Antibody Fv variants against human RBM26

The target was human RNA-binding protein 26 (RBM26): TKLELRKVPPELNNISKLNEHFSRFGTLVNLQVAYNGDPEGALIQFATYEEAKKAISSTEAVLNNRFIKVYWHRE

The starting Fv, numbered sequentially along each chain, was: VH: QVQLQESGAGLVKPSETLSLTCGVAGGSFSNYFWSWIRQPPGKGLEWIGEIYHSGSTMYNPSLKSRVTISVDTSKSQFSLKLSSVTAADTAVYYCARSPFYSTTDVGWFDYWGQGTLVTVSS VL: DIQMTQSPSILSASVGDRVTITCRASQSIDSWLAWYQQKPGKAPTLVIYDASSLESGVPSRFSGTESGTEFTLTISSLQPDDFATYYCQQYDAYPLTFGQGTKLEIK

Predicted complex (target, then binder):
């Protein structure tokens, strides 16, 4: 249910911006900016797997930046 | 197969606006970024900017104040306007396609137009 | 901006030679790099993407490798059709930037 973002420009890596983009795919239960000490990283957690799958499969660029990377989070 | 073709005036006077159109044939317009790239004679390549089918754009900061890229999806066309041109803007202008299949399958240019020379001359 | 520096600027070689062209990025770009071939009067054409993946229709004598911020295009046995100018391009971050080019000439 968790997605990890990389390469988020630090000036766009904030809760308001990320919530605006990702909430359209489902209910966000956790959202962390600057994840794991990386100013370009973020963690997005949806309530369900299907919501997370919908988000990672989207053809819409995150924050209008097609180089922001979305991965499944691995514990 | 996808084909891209640049068109527009090849001679532009200093201080005026350079205007080009790229026609796209043989493929989907969706899920691709459409770019303008230029090459001054005998020199290297400079990315000008790009547009998505939604109309969303990103421009090279070095040119941002002078560049407008627009799209007409009903005609499968996108265009470039570069204002206030000087001799330094003389170049071959290419349109090019970049896929966006996933966040990790992006960024290269898989199809290019043949290019059109635009000369800025007083 | 991420600067891409190619070397050499000009390379003279003979048919059958193994040649290498190097591109160095000013910062880490992971594997987000492409190589293009451009013949005089023509548009560039894609040779390699993702640093080492061969584009469809490109001969297997072309290969790409990476080490840190240094990327290498290799042609294992040069053919007459391979004499051209080669450019690298990074797509890790905006703005997209190209190397200044390497002209591969017949000796």
């Amino acid at each position: 249910t968790k997605l990890e973002l990389r390469k988020v420009p630090p000036e766009l890596n904030n809760i308001s911006k990320l919530n605006e983009h990702f909430s359209r795919f489902g209910t966000l239960v956790n959202l962390q900016v600057a994840y794991n000490g990386d100013p370009e990283g973020a963690l997005i957690q949806f309530a369900t797997y299907e919501e997370a799958k919908k988000a990672i499969s989207s053809t819409e660029a995150v924050l209008n930046n097609r180089f922001i990377k979305v991965y499944w989070h691995r514990e | 197969q996808v084909q891209l073709q640049e068109s527009g005036a090849g001679l532009v006077k200093p201080s005026e606006t350079l205007s080009l159109t790229c026609g796209v044939a043989g493929g989907s317009f969706s899920n691709y970024f459409w770019s303008w790239i230029r090459q001054p004679p005998g020199k290297g390549l400079e990315w000008i900017g790009e547009i998505y089918h939604s109309g969303s754009t990103m421009y090279n900061p070095s040119l941002k104040s002078r560049v407008t890229i627009s799209v007409d999806t009903s005609k499968s066309q996108f265009s470039l306007k570069l204002s206030s041109v000087t001799a330094a803007d003389t170049a071959v202008y290419y349109c090019a396609r970049s896929p966006f299949y996933s966040t990790t399958d992006v960024g290269w240019f898989d199809y290019w137009g043949q290019g059109t020379l635009v000369t800025v001359s007083s | 901006d991420i600067q891409m520096t190619q070397s050499p600027s000009i390379l003279s070689a003979s048919v059958g030679d193994r040649v290498t062209i190097t591109c160095r990025a000013s910062q880490s770009i992971d594997s987000w790099l492409a190589w293009y071939q451009q013949k005089p009067g023509k548009a560039p054409t894609l040779v390699i993407y993702d640093a080492s993946s061969l584009e469809s229709g490109v001969p297997s004598r072309f290969s790409g490798t990476e080490s840190g911020t240094e990327f290498t295009l290799t042609i294992s046995s040069l053919q007459p059709d391979d004499f051209a100018t080669y450019y690298c391009q990074q797509y890790d971050a905006y703005p997209l930037t190209f190397g200044q080019g390497t002209k591969l000439e017949i000796k």

All structures and binding changes here came from computer predictions, and none was measured.

1. Heavy-chain F33→W, in CDR-H1, was set against the starting Fv as the first reference, and its predicted binding was indistinguishable. Both rings rested against target R66, so the larger indole found no new partner. The reference kept F33.

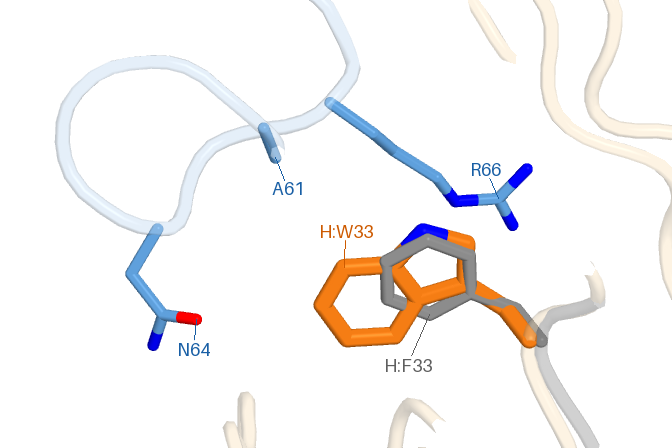
Heavy-chain F33→W with target A61, N64 and R66, showing the old side chain in gray, the new one in orange and target residues in blue. Dashes in these pictures mark polar contacts in a single prediction; the text follows the consensus of the predictions, so the two can differ.

2. Applied to the reference, light-chain D92→Y in CDR-L3 was predicted to be binding-neutral. The aspartate had formed a salt bridge with target K7, which tyrosine cannot do. The mutant could not be placed reliably, so whether anything compensated was unclear. D92 stayed.

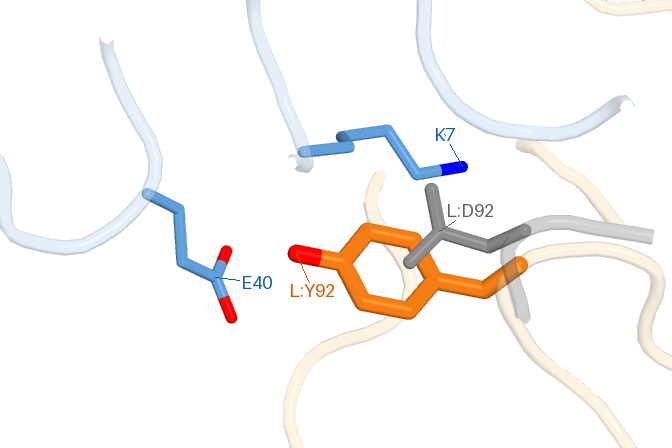
Light-chain D92→Y with target K7 and E40.

3. Heavy-chain F100→Y, in CDR-H3, was expected to make binding weaker. The phenylalanine had nestled against target T59, E60, A61 and R66. An added hydroxyl needs room and a hydrogen-bond partner, and this site may have lacked either, but the mutant's geometry was too uncertain to tell. The swap was dropped.

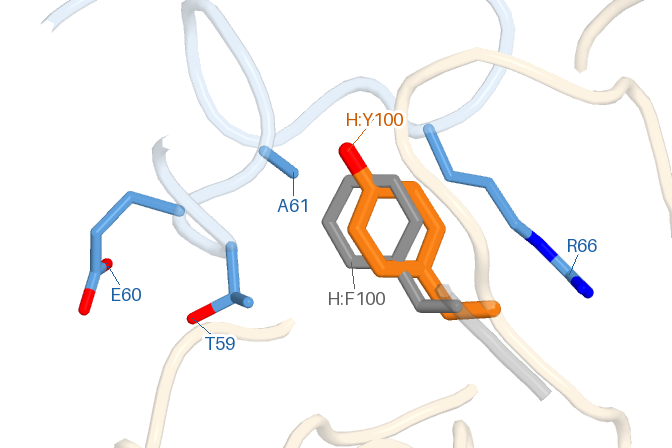
Heavy-chain F100→Y with target T59, E60, A61 and R66.

4. The computed outcome for heavy-chain F33→Y, compared with the reference, was a gain. Like phenylalanine and tryptophan, tyrosine lay against target R66, and its hydroxyl showed no new bond. The contact changes were in CDR-H3: heavy-chain S102 gained hydrogen bonds to the backbone of target I56 and V70, while heavy-chain T103 traded packing on K69 and V70 for I56. The ring's own contacts did not explain the gain. This mutant became the reference.

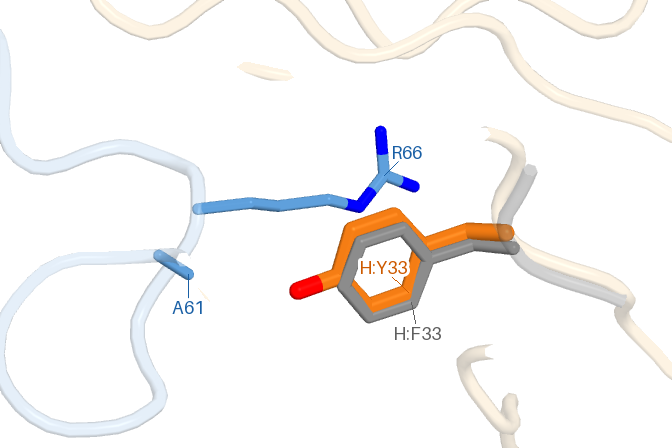
Heavy-chain F33→Y with target A61 and R66.

5. Light-chain W32→E, in CDR-L1, was set against the new reference, and its predicted binding was probably inferior. Both side chains only grazed target K7, and the glutamate made no salt bridge despite the opposite charge. Farther off, heavy-chain N31 and F100 lost packing on target T59 and E60, respectively, though no clear local cause emerged. W32 was retained.

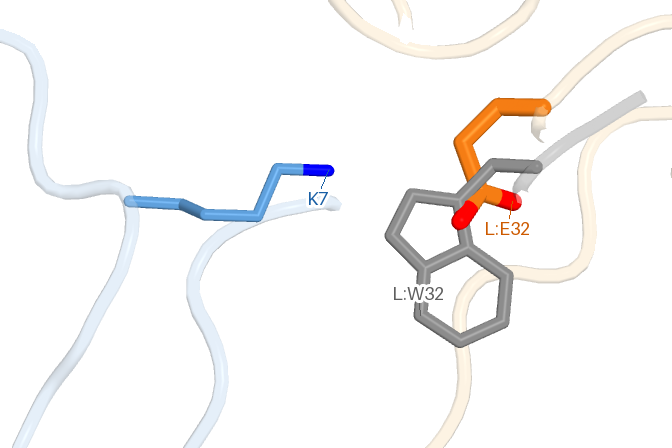
Light-chain W32→E with target K7.

6. Heavy-chain D105→W + V106→E, both in CDR-H3, came out binding-neutral in the prediction. Position 105 gave up a salt bridge to target K7 and spread its packing from K69 alone to K7, F67 and K69. Position 106 lost its backbone hydrogen bond to target R66, leaving the glutamate only glancing contacts. Added packing may have offset the lost polar bonds. Neither swap was kept.

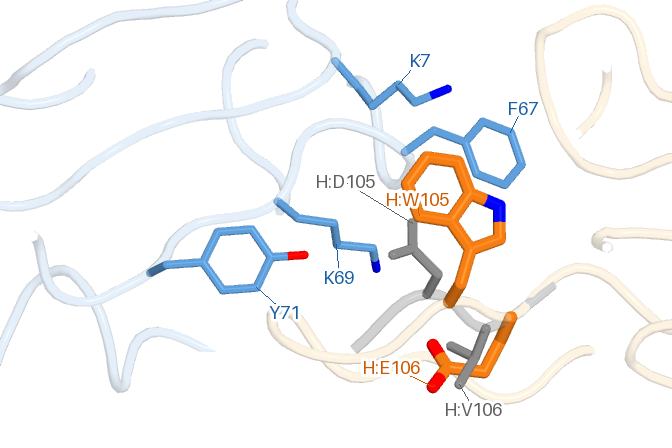
Heavy-chain D105→W + V106→E with target K7, F67, K69 and Y71.

7. There was reason to expect that heavy-chain Y33→E + V106→S made binding far weaker. Both original residues had engaged target R66, Y33 through its ring and V106 through its backbone. Glutamate can pair with arginine but lacks a broad face for it to lie on, which may have mattered. With two swaps and no dependable structure, the loss could not be pinned on either. The reference stood.

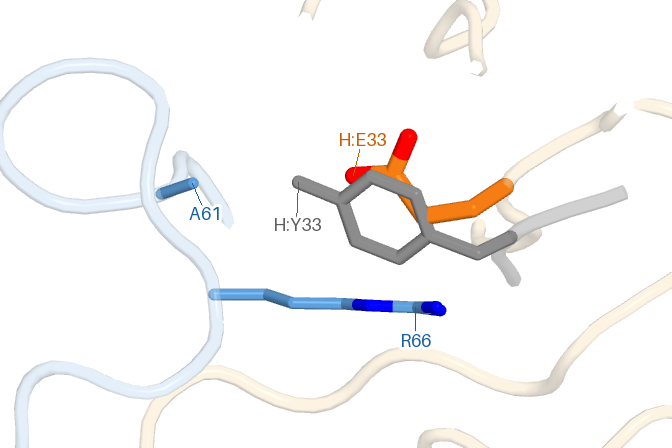
Heavy-chain Y33→E with target A61 and R66.

8. For heavy-chain T103→F + V106→T, the predicted outcome was a large gain. T103 had leaned only on target I56, whereas F103 reached I56, V62, K69 and V70 and made a backbone hydrogen bond to K69. A phenyl ring plausibly covered this mostly hydrophobic patch better than a small polar side chain. T106, valine-sized but with a hydroxyl, still hydrogen-bonded to target R66 and added packing on F67. Heavy-chain T104 also met target Y71, and light-chain D30 formed a salt bridge with target K7. Neither swap was tested alone, and both entered the reference.

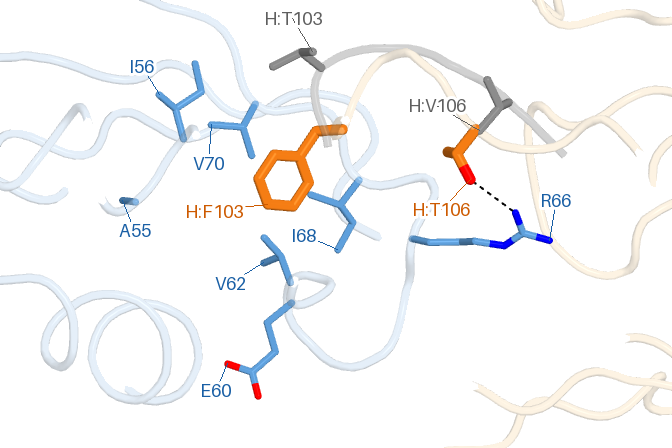
Heavy-chain T103→F + V106→T with target residues including I56, V62, R66 and V70.

9. Heavy-chain S56→Y + light-chain A93→H was compared with that reference, and its modelled binding was about the same. In CDR-H2, the tyrosine settled against target N64, which serine had only brushed, but neighboring heavy-chain T57 lost its backbone hydrogen bond to N64. In CDR-L3, alanine had skimmed target F67, and histidine merely skimmed E40. The extra bulk seemed only to trade contacts, and both swaps were set aside.

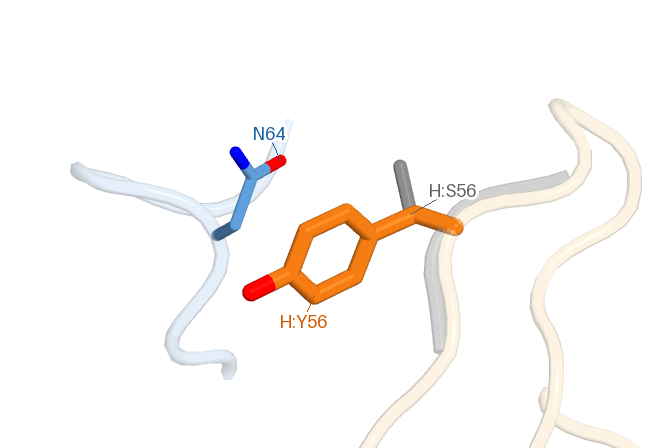
Heavy-chain S56→Y with target N64.

10. Applied to the reference, light-chain D92→Q was computed to be binding-neutral. Glutamine stayed against target K7 without the salt bridge. That charge pair therefore looked dispensable in this background, perhaps because light-chain D30 also paired with K7. D92 remained.

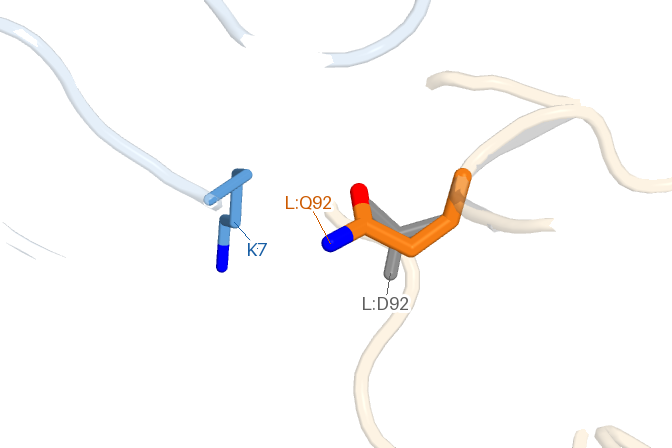
Light-chain D92→Q with target K7.

11. Heavy-chain M58→N + light-chain A93→R was expected to make binding stronger. In CDR-H2, methionine had simply rested on target N64, while the asparagine amide hydrogen-bonded to that residue's backbone. The arginine reached target E40 for a salt bridge unavailable to alanine, although it also came near the like charge of target K7. Either new polar contact could have supplied the gain. Both swaps were carried into the reference.

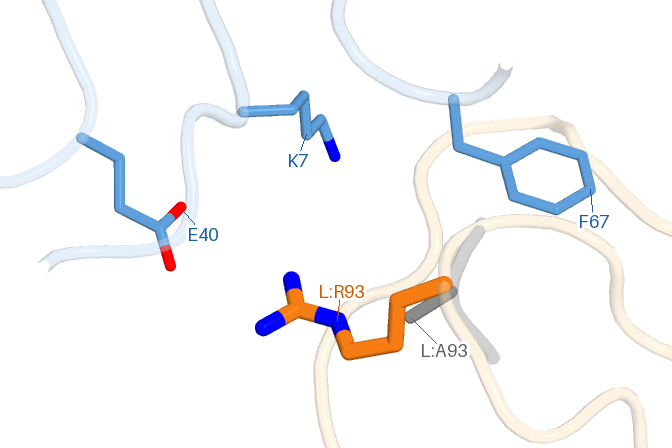
Light-chain A93→R with target K7, E40 and F67.

12. The predicted result for heavy-chain F103→E + light-chain D92→L, relative to the updated reference, was a large loss. Glutamate kept only marginal contact where the ring had covered target I56, V62 and V70, and the backbone hydrogen bond from 103 to target K69 vanished. Leucine still touched target K7 but could not form the salt bridge. A carboxylate likely suited the hydrophobic patch poorly, though either swap could have been costly. Both were discarded.

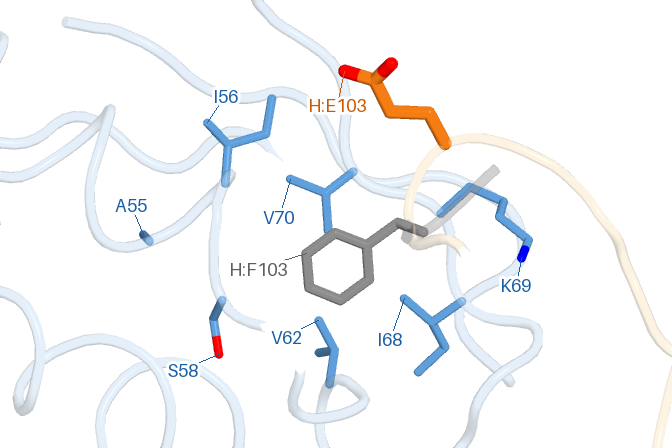
Heavy-chain F103→E with target residues including I56, V62, K69 and V70.

13. Light-chain D92→W was set against the same reference, and its predicted binding was far inferior. Tryptophan lay against target K7 and made a backbone hydrogen bond to it, but the salt bridge was gone. So were the hydrogen bonds from heavy-chain N58 to target N64 and from heavy-chain S98 to target R66. Since tyrosine and glutamine had been tolerated earlier, lost charge alone was an incomplete explanation. The bulkier indole may have shifted the interface, or the acid may have mattered more once light-chain R93 sat near K7. D92 was kept.

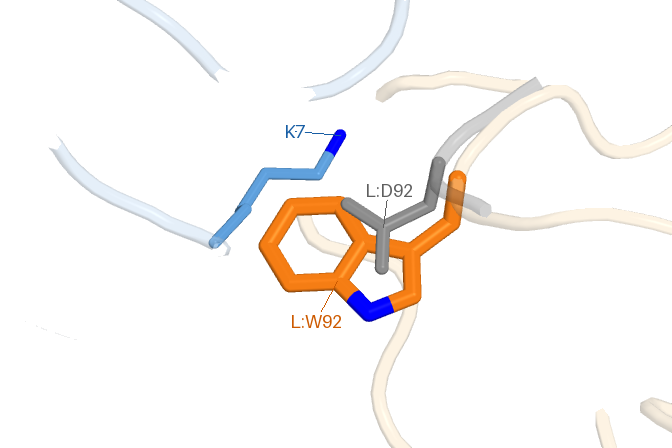
Light-chain D92→W with target K7.

14. Applied to the reference, heavy-chain Y33→K + F100→Y strongly disfavored binding in the prediction. Both original rings had contacted target R66, and the mutant gave no trustworthy arrangement. F100→Y had already been unfavorable alone, and lysine may have added repulsion from the arginine, but its share was not isolated. Neither swap was adopted.

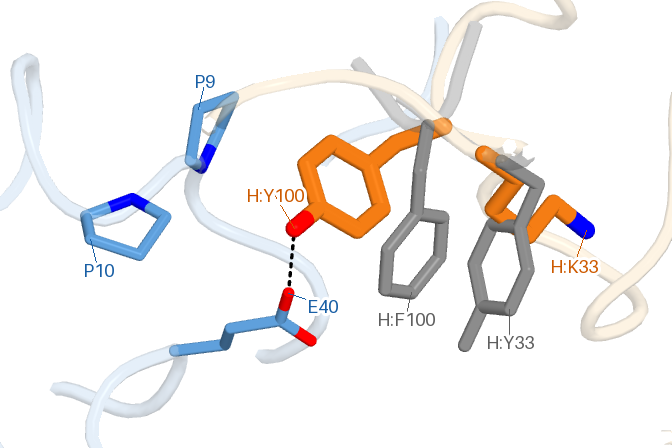
Heavy-chain Y33→K + F100→Y, with the old binder overlaid on the new pose and target P9, P10 and E40 drawn.

The best design overall was mutant 11, predicted to bind far better than the start, with a confidently modelled interface. It carried heavy-chain F33→Y + M58→N + T103→F + V106→T and light-chain A93→R.

Its sequence was: VH: QVQLQESGAGLVKPSETLSLTCGVAGGSFSNYYWSWIRQPPGKGLEWIGEIYHSGSTNYNPSLKSRVTISVDTSKSQFSLKLSSVTAADTAVYYCARSPFYSFTDTGWFDYWGQGTLVTVSS VL: DIQMTQSPSILSASVGDRVTITCRASQSIDSWLAWYQQKPGKAPTLVIYDASSLESGVPSRFSGTESGTEFTLTISSLQPDDFATYYCQQYDRYPLTFGQGTKLEIK

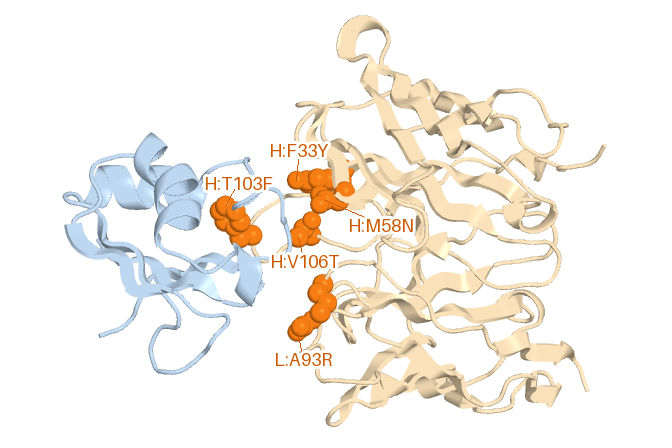
The final complex, with the target in pale blue, the binder in pale orange and side chains that differ from the start as orange spheres.

Taken together, the predictions favored aromatic rings around target R66, specifically tyrosine at heavy-chain 33 and phenylalanine at 100, backed by a salt bridge from heavy-chain E50 and hydrogen bonds from S98 and T106. The largest gain paired a hydrophobic ring at heavy-chain 103, over target I56, V62 and V70, with that small polar T106. Light-chain Y91, Y94 and L96 packed around target F67 but were never varied. The favored polar arrangement combined an amide at heavy-chain 58 for the backbone of target N64, an arginine at light-chain 93 for target E40, and acids at light-chain 30 and 92 for target K7.

The predictions argued against tyrosine at heavy-chain 100, tryptophan at light-chain 92 beside R93, and probably glutamate at light-chain 32. Charged side chains at heavy-chain 33 or 103 also looked best avoided, although they were seen only in double swaps.